# Editing a nanobody against a Flavobacterium DUF4907 domain-containing protein

Target sequence: MKIQSIRVNTGWGYIISINNKIIIKQTIIPAISESKSFKSEKEALAVGRLVLDKLNSDNSPTITKNELVLLKIRI

Starting nanobody, numbered sequentially rather than by an antibody scheme: QWQLVESGGGLVQAGGSLRLSCTASGFTISTWLIGWYRQTAGNEREWVAFISSEGDTAYADSVKGRFTISRDNAKNTVYLQMNSLKPEDTAVYYCAASDLITGRHSWGQGTPVTVSS

Here is the predicted structure of the unmutated complex.
Amino acid sequence: MKIQSIRVNTGWGYIISINNKIIIKQTIIPAISESKSFKSEKEALAVGRLVLDKLNSDNSPTITKNELVLLKIRI
Amino acid sequence: QWQLVESGGGLVQAGGSLRLSCTASGFTISTWLIGWYRQTAGNEREWVAFISSEGDTAYADSVKGRFTISRDNAKNTVYLQMNSLKPEDTAVYYCAASDLITGRHSWGQGTPVTVSS
Repeated sequence: MKIQSIRVNTGWGYIISINNKIIIKQTIIPAISESKSFKSEKEALAVGRLVLDKLNSDNSPTITKNELVLLKIRI
Repeated sequence: QWQLVESGGGLVQAGGSLRLSCTASGFTISTWLIGWYRQTAGNEREWVAFISSEGDTAYADSVKGRFTISRDNAKNTVYLQMNSLKPEDTAVYYCAASDLITGRHSWGQGTPVTVSS
């Protein structure tokens, strides 16, 4: 599995690819009511890494608001 | 209310085929990430295959070329076609659905597959 950042007009997102196929393309911060992009590449990759780790475990790859707080993601 | 139900598991000889189904009820999976996982006794679940909301697929190296994941959104169902089965494929197979925008998710109860030599 590979993770990379993506720059969009409204900020940053992440892409997770498996076998050179894009499986997840996330251009907005998950689990919040607003459709906002991440404010920095570093923040996007921090959340994307947690999603990738969950894909490789027996956890759902979904992100909670508490996890955003723990990763210090600016809303 | 929200359920994923796997079916199609059973006993099969090595080299045989099975088709697993995962049907959602109480919610629509057309825009969700769907994965198949499997678990042998005493081990953690491992991912087997994913299908994105846009229909792109990926497979674990241990099953690539033998398994195919597909989606039928009209039936709210995802399939795992398993060909050229090996005894090492013996596991309980789980379907998982994830909405990566809202953070909602669901897991099936699992369907056992046994591959005998």

All structures and binding effects described here came from computation, not measurement.

## Step 1: L33F/S98T/I101L

The starting nanobody was the first reference, meaning the best design so far. Its Leu33 touched target Ile24, Ser98 hydrogen-bonded to target Ser60 and touched Pro61, and Ile101 met target Ile28 and Ala31.

This variant's predicted binding fell far below the reference's. It could not be placed reliably on the target, and no single edit could be blamed.

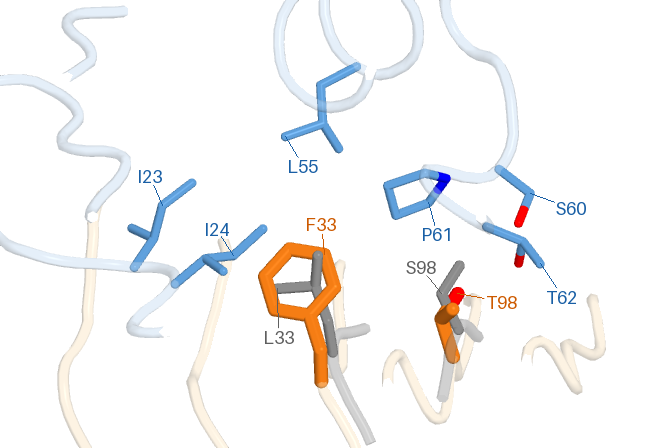
L33F and S98T near target Ile24, Ser60 and Pro61, with old side chains gray, new ones orange and target residues blue. In every panel, a dashed line is a polar contact in that particular model; only those that persist from model to model count as bonds in the text.

## Step 2: S52R/L100D/I101P

Binder Ser52 rested against target Ile23, and binder Leu100 against target Ile24, Pro61 and Thr62. Binder Ile101 shared a backbone hydrogen bond with target Ala31.

Edited this way, the nanobody was expected to bind much less strongly, and no dependable complex emerged. Proline lacks a backbone NH and may have disrupted that bond, though either new charge could also have hurt.

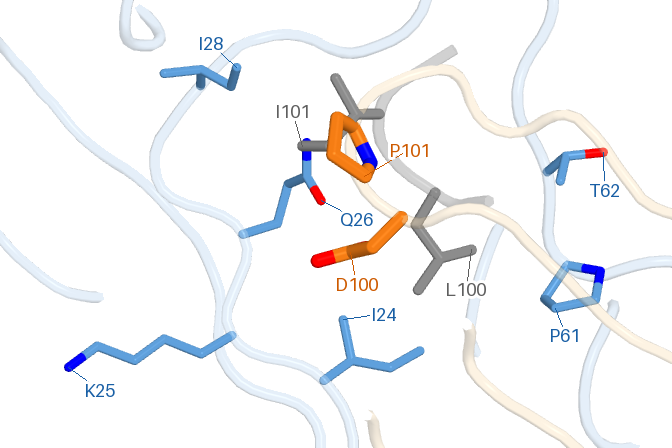
L100D and I101P overlaid on the reference pose, near target Ile24, Ile28 and Pro61.

## Step 3: L33T/T102R/R104P

Binder Leu33 lay on target Ile24, while binder Thr102 and Arg104 only grazed target Ala31 and Thr62, respectively.

In short, the prediction was far worse, with the binding position unresolved. Threonine may have offered Ile24 too little nonpolar surface, but its effect was not isolated.

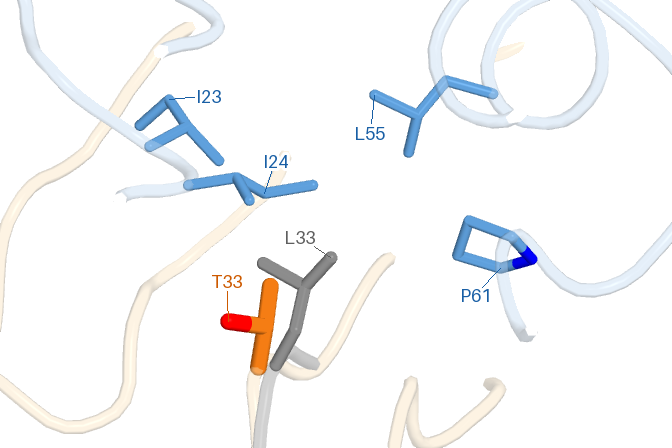
L33T overlaid on the reference pose, near target Ile23 and Ile24.

## Step 4: L100D

This edit changed only binder Leu100, the CDR3 residue lying against target Ile24, Pro61 and Thr62.

It was computed to be strongly affinity-reducing, and gave no trustworthy pose. Burying a carboxylate in this largely nonpolar patch probably meant shedding water with little in return.

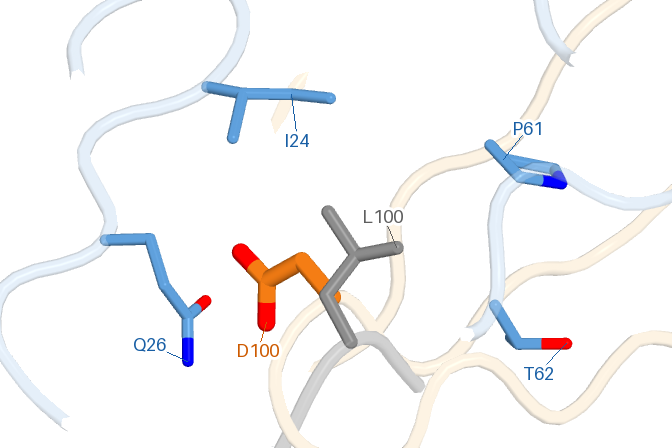
L100D overlaid on the reference pose, near target Ile24, Pro61 and Thr62.

## Step 5: T57F/Y59H/S98L

In the binder, Thr57 brushed target Lys21 and Ile23, Tyr59's backbone hydrogen-bonded to target Asn19, and Ser98 bonded to target Ser60.

The variant's modelled binding trailed the reference's by a wide margin. Without a reliable structure, contacts could not explain the loss.

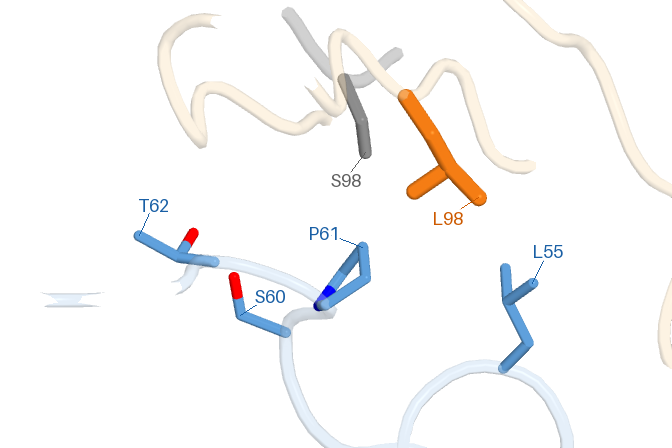
S98L near target Ser60, Pro61 and Thr62.

## Step 6: L100A

Binder Leu100, which touched target Ile24, Pro61 and Thr62, was trimmed to alanine.

With this edit, the nanobody was predicted to bind far more weakly, and its placement became uncertain. Alanine adds no charge, suggesting that leucine's nonpolar bulk itself mattered.

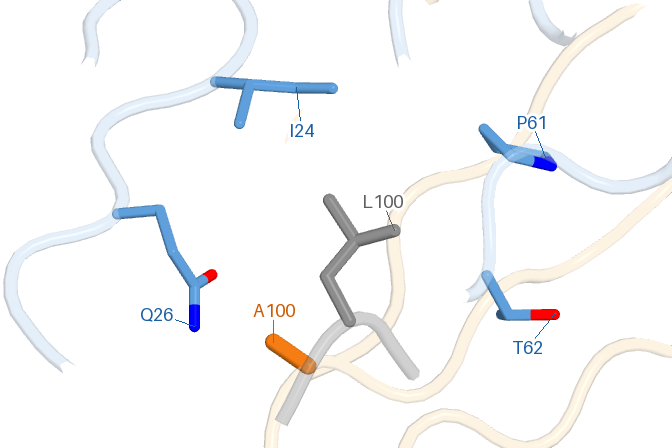
L100A overlaid on the reference pose, near target Ile24 and Pro61.

## Step 7: L33N

Asparagine replaced binder Leu33, the CDR1 contact with target Ile24.

The prediction, in two words: much worse. No convincing complex was found. Asparagine is near leucine in size but polar, so it probably made a poor partner for isoleucine.

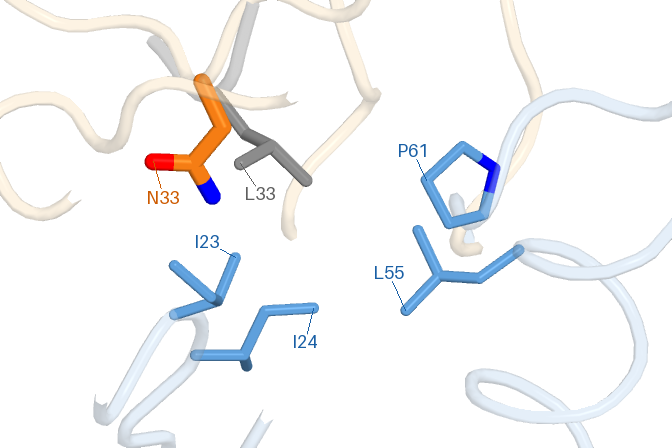
L33N overlaid on the reference pose, near target Ile23 and Ile24.

## Step 8: I101D

Binder Ile101 leaned on target Ile28 and paired backbone to backbone with target Ala31.

Aspartate here was computed to enhance affinity, and the variant became the reference. Asp101 kept both contacts and added a hydrogen bond to target Gln26, although binder Gly103 lost its backbone bond to target Thr62. Reaching a polar partner likely made the charge worthwhile.

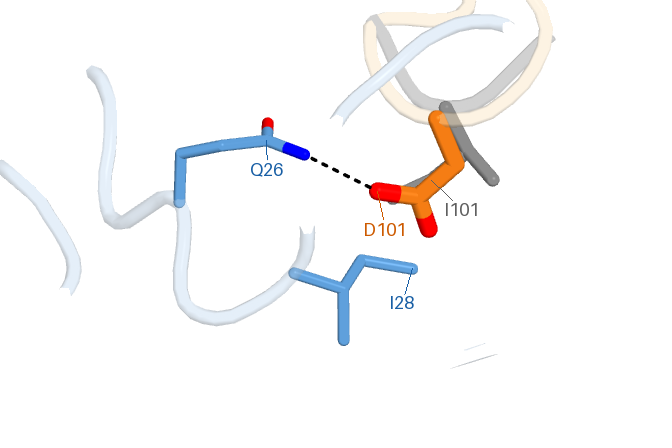
I101D beside target Gln26 and Ile28.

## Step 9: S98F

Binder Ser98, which hydrogen-bonded to target Ser60 and touched Pro61, became phenylalanine.

This variant far outperformed the reference in predicted binding and replaced it. The ring gave up the hydrogen bond but spread across target Ser60, Pro61 and Thr62. Binder Leu33 also reached target Ile23, and binder His105 moved its hydrogen bond from target Thr62 to Ser60.

Aromatic rings often sit well against proline, which may explain the gain. Leucine here had been part of a poor variant in step 5, but alongside other edits.

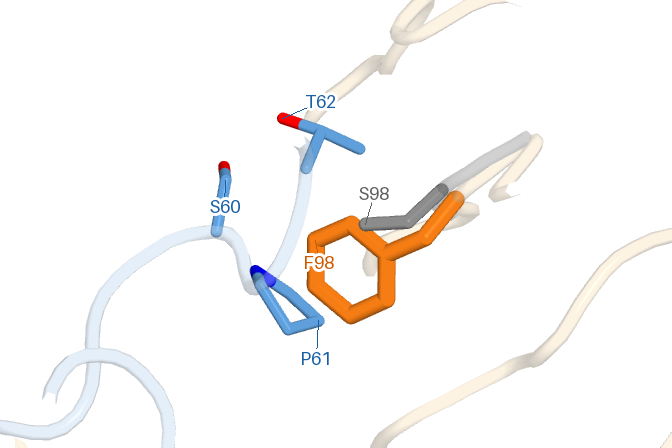
S98F beside target Ser60, Pro61 and Thr62.

## Step 10: S53V/A58V/G103S

In the binder, Ser53 had no consistent target contact, Ala58 touched target Ile18 and Ile23, and Gly103 skimmed target Thr62 and Ile63.

With these edits, the nanobody was expected to bind about as strongly, so the reference stayed. Val53 still found no stable partner, Val58 added target Lys21, and Ser103 touched target Ala31 and bonded to Ile63's backbone. Binder Thr57 gained a backbone bond to target Lys21, while binder Leu33 lost target Ile23. The added contacts brought no clear net benefit.

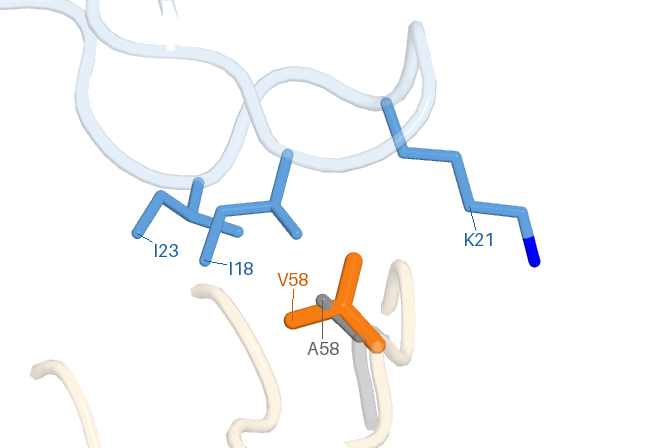
A58V beside target Ile18, Lys21 and Ile23.

## Step 11: D56Q/A58T/L100N

The binder's Asp56 lightly touched target Lys21 through Ile23, its Ala58 met target Ile18 and Ile23, and its Leu100 met target Ile24, Pro61 and Thr62.

Put briefly, the computed result was far worse, with no credible pose. Losing Leu100 was a plausible cause given steps 4 and 6, though the other edits may have contributed.

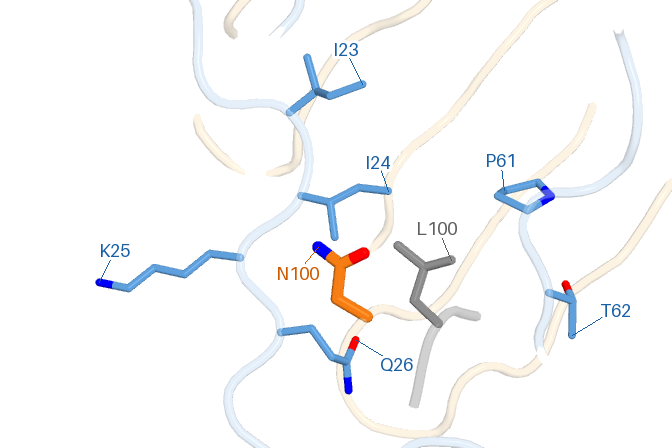
L100N near target Ile24, Pro61 and Thr62.

## Step 12: G103R

Arginine replaced binder Gly103, which had only marginal contact with target Thr62 and Ile63.

The edit was predicted to reduce affinity sharply, and left the binding geometry undetermined. Since serine had been tolerated in step 10, arginine's size or charge seemed a likelier problem than a strict need for glycine.

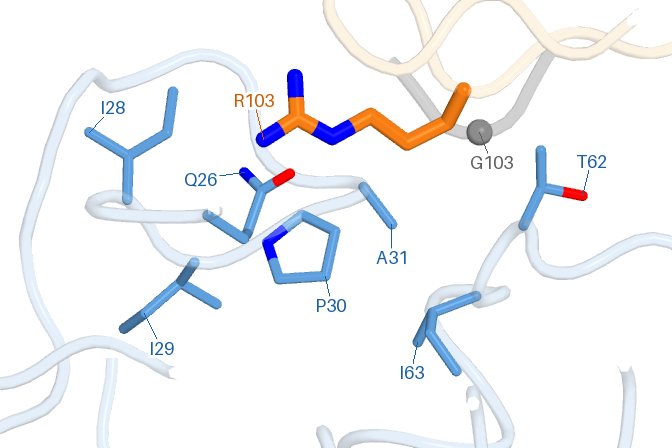
G103R near target Ala31, Thr62 and Ile63.

## Step 13: S52F

Binder Ser52, in CDR2, sat against target Ile23.

The phenylalanine variant greatly underperformed the reference in modelled binding and had no well-defined placement. Even beside a nonpolar residue, there may have been too little room for a ring.

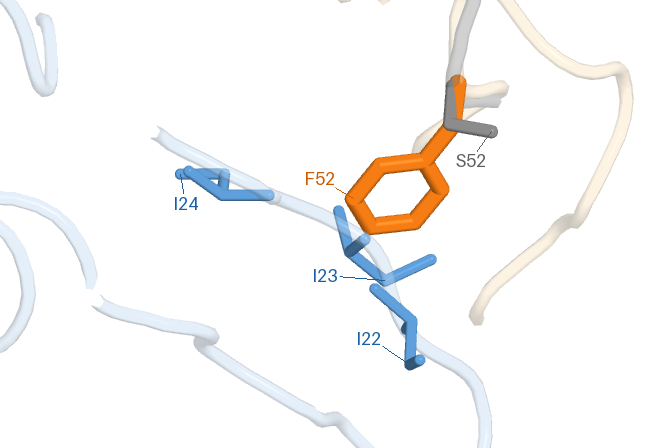
S52F overlaid on the reference pose, near target Ile22, Ile23 and Ile24.

## Step 14: D56N/D99N/H105S

In the binder, Asp56 grazed target Lys21 through Ile23, Asp99 grazed target Thr62, and His105 touched target Ser60 and Thr62, hydrogen-bonding to the former.

Edited this way, the nanobody was predicted to bind more strongly, and all three edits entered the reference. Asn56 hydrogen-bonded to target Ile22's backbone. Asn99 and Ser105 made only faint contacts, and binder Trp47 lost target Met1. Unlike aspartate, asparagine's side chain can donate a hydrogen bond, which may have helped, as might removing two negative charges. No edit was tested alone.

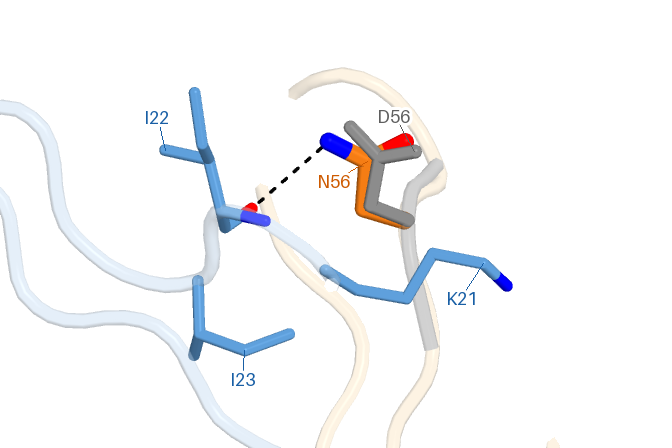
D56N beside target Lys21, Ile22 and Ile23.

## Step 15: L33W

Binder Leu33, now touching target Ile23 and Ile24, was enlarged to tryptophan.

Summed up, the prediction was much worse. Yet Trp33 kept both contacts, added target Leu55 and Pro61, and bonded to Ile23's backbone. Elsewhere, binder Tyr37 shifted from target Asp58 to Asn59, and binder Arg45 and Trp47 lost their hydrogen bonds to Asp58. The bulky ring may have won local contacts by displacing the nanobody's framework.

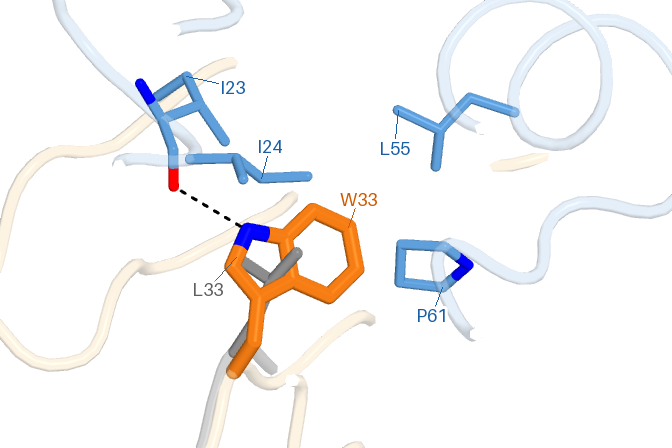
L33W among target Ile23, Ile24, Leu55 and Pro61.

## Step 16: A58T

Binder Ala58 lay against target Ile18, Asn19 and Ile23.

Threonine was computed to be roughly affinity-neutral and was not kept. It hydrogen-bonded to target Asn19 and Ile18's backbone, while binder Thr57 gained a backbone bond to target Lys21. These bonds may merely have replaced bonds to water.

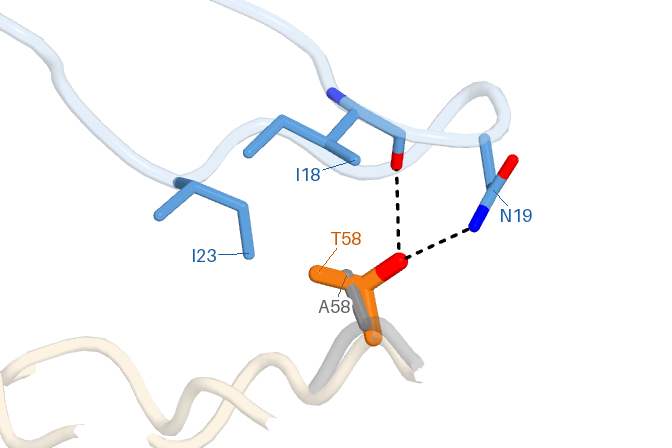
A58T beside target Ile18, Asn19 and Ile23.

## The resulting design: D56N/S98F/D99N/I101D/H105S

The best design came from step 14, and its predicted binding was far better than the starting nanobody's, with a confidently modelled interface.

Its sequence: QWQLVESGGGLVQAGGSLRLSCTASGFTISTWLIGWYRQTAGNEREWVAFISSEGNTAYADSVKGRFTISRDNAKNTVYLQMNSLKPEDTAVYYCAAFNLDTGRSSWGQGTPVTVSS

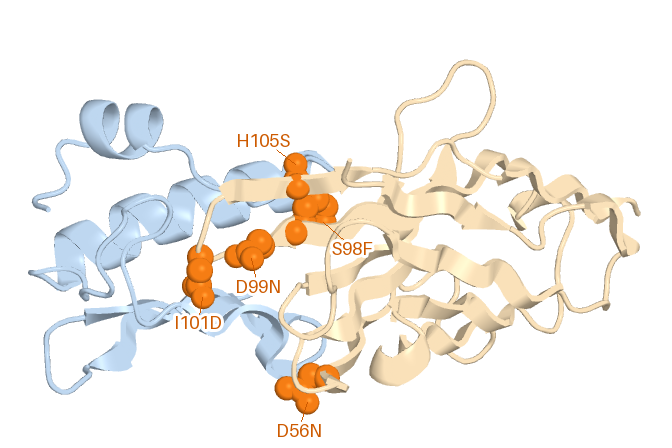
The whole final complex, with the target pale blue, the binder pale orange and the D56N/S98F/D99N/I101D/H105S side chains as orange spheres.

## What this target wants from a binder

The predictions favored a closely fitted nonpolar core: binder Leu33 on target Ile23 and Ile24, binder Leu100 on target Ile24 and Pro61, and an aromatic ring at binder position 98 across target Ser60 to Thr62. Binder Phe50, never edited, covered target Ile18, Ile23 and Leu55.

Around that core, they favored binder Asp101 as a hydrogen-bond partner for target Gln26, and possibly binder Asn56 for target Ile22's backbone. Contacts from the binder's framework residues Tyr37, Arg45 and Trp47 to target Asp58 also seemed worth preserving. Binder position 58 tolerated small side chains without a clear preference.

On the binder, the predictions disfavored smaller or polar residues at 100, polar or bulkier ones at 33, and large ones at 52 or 103. Extra contacts alone did not guarantee better predicted binding.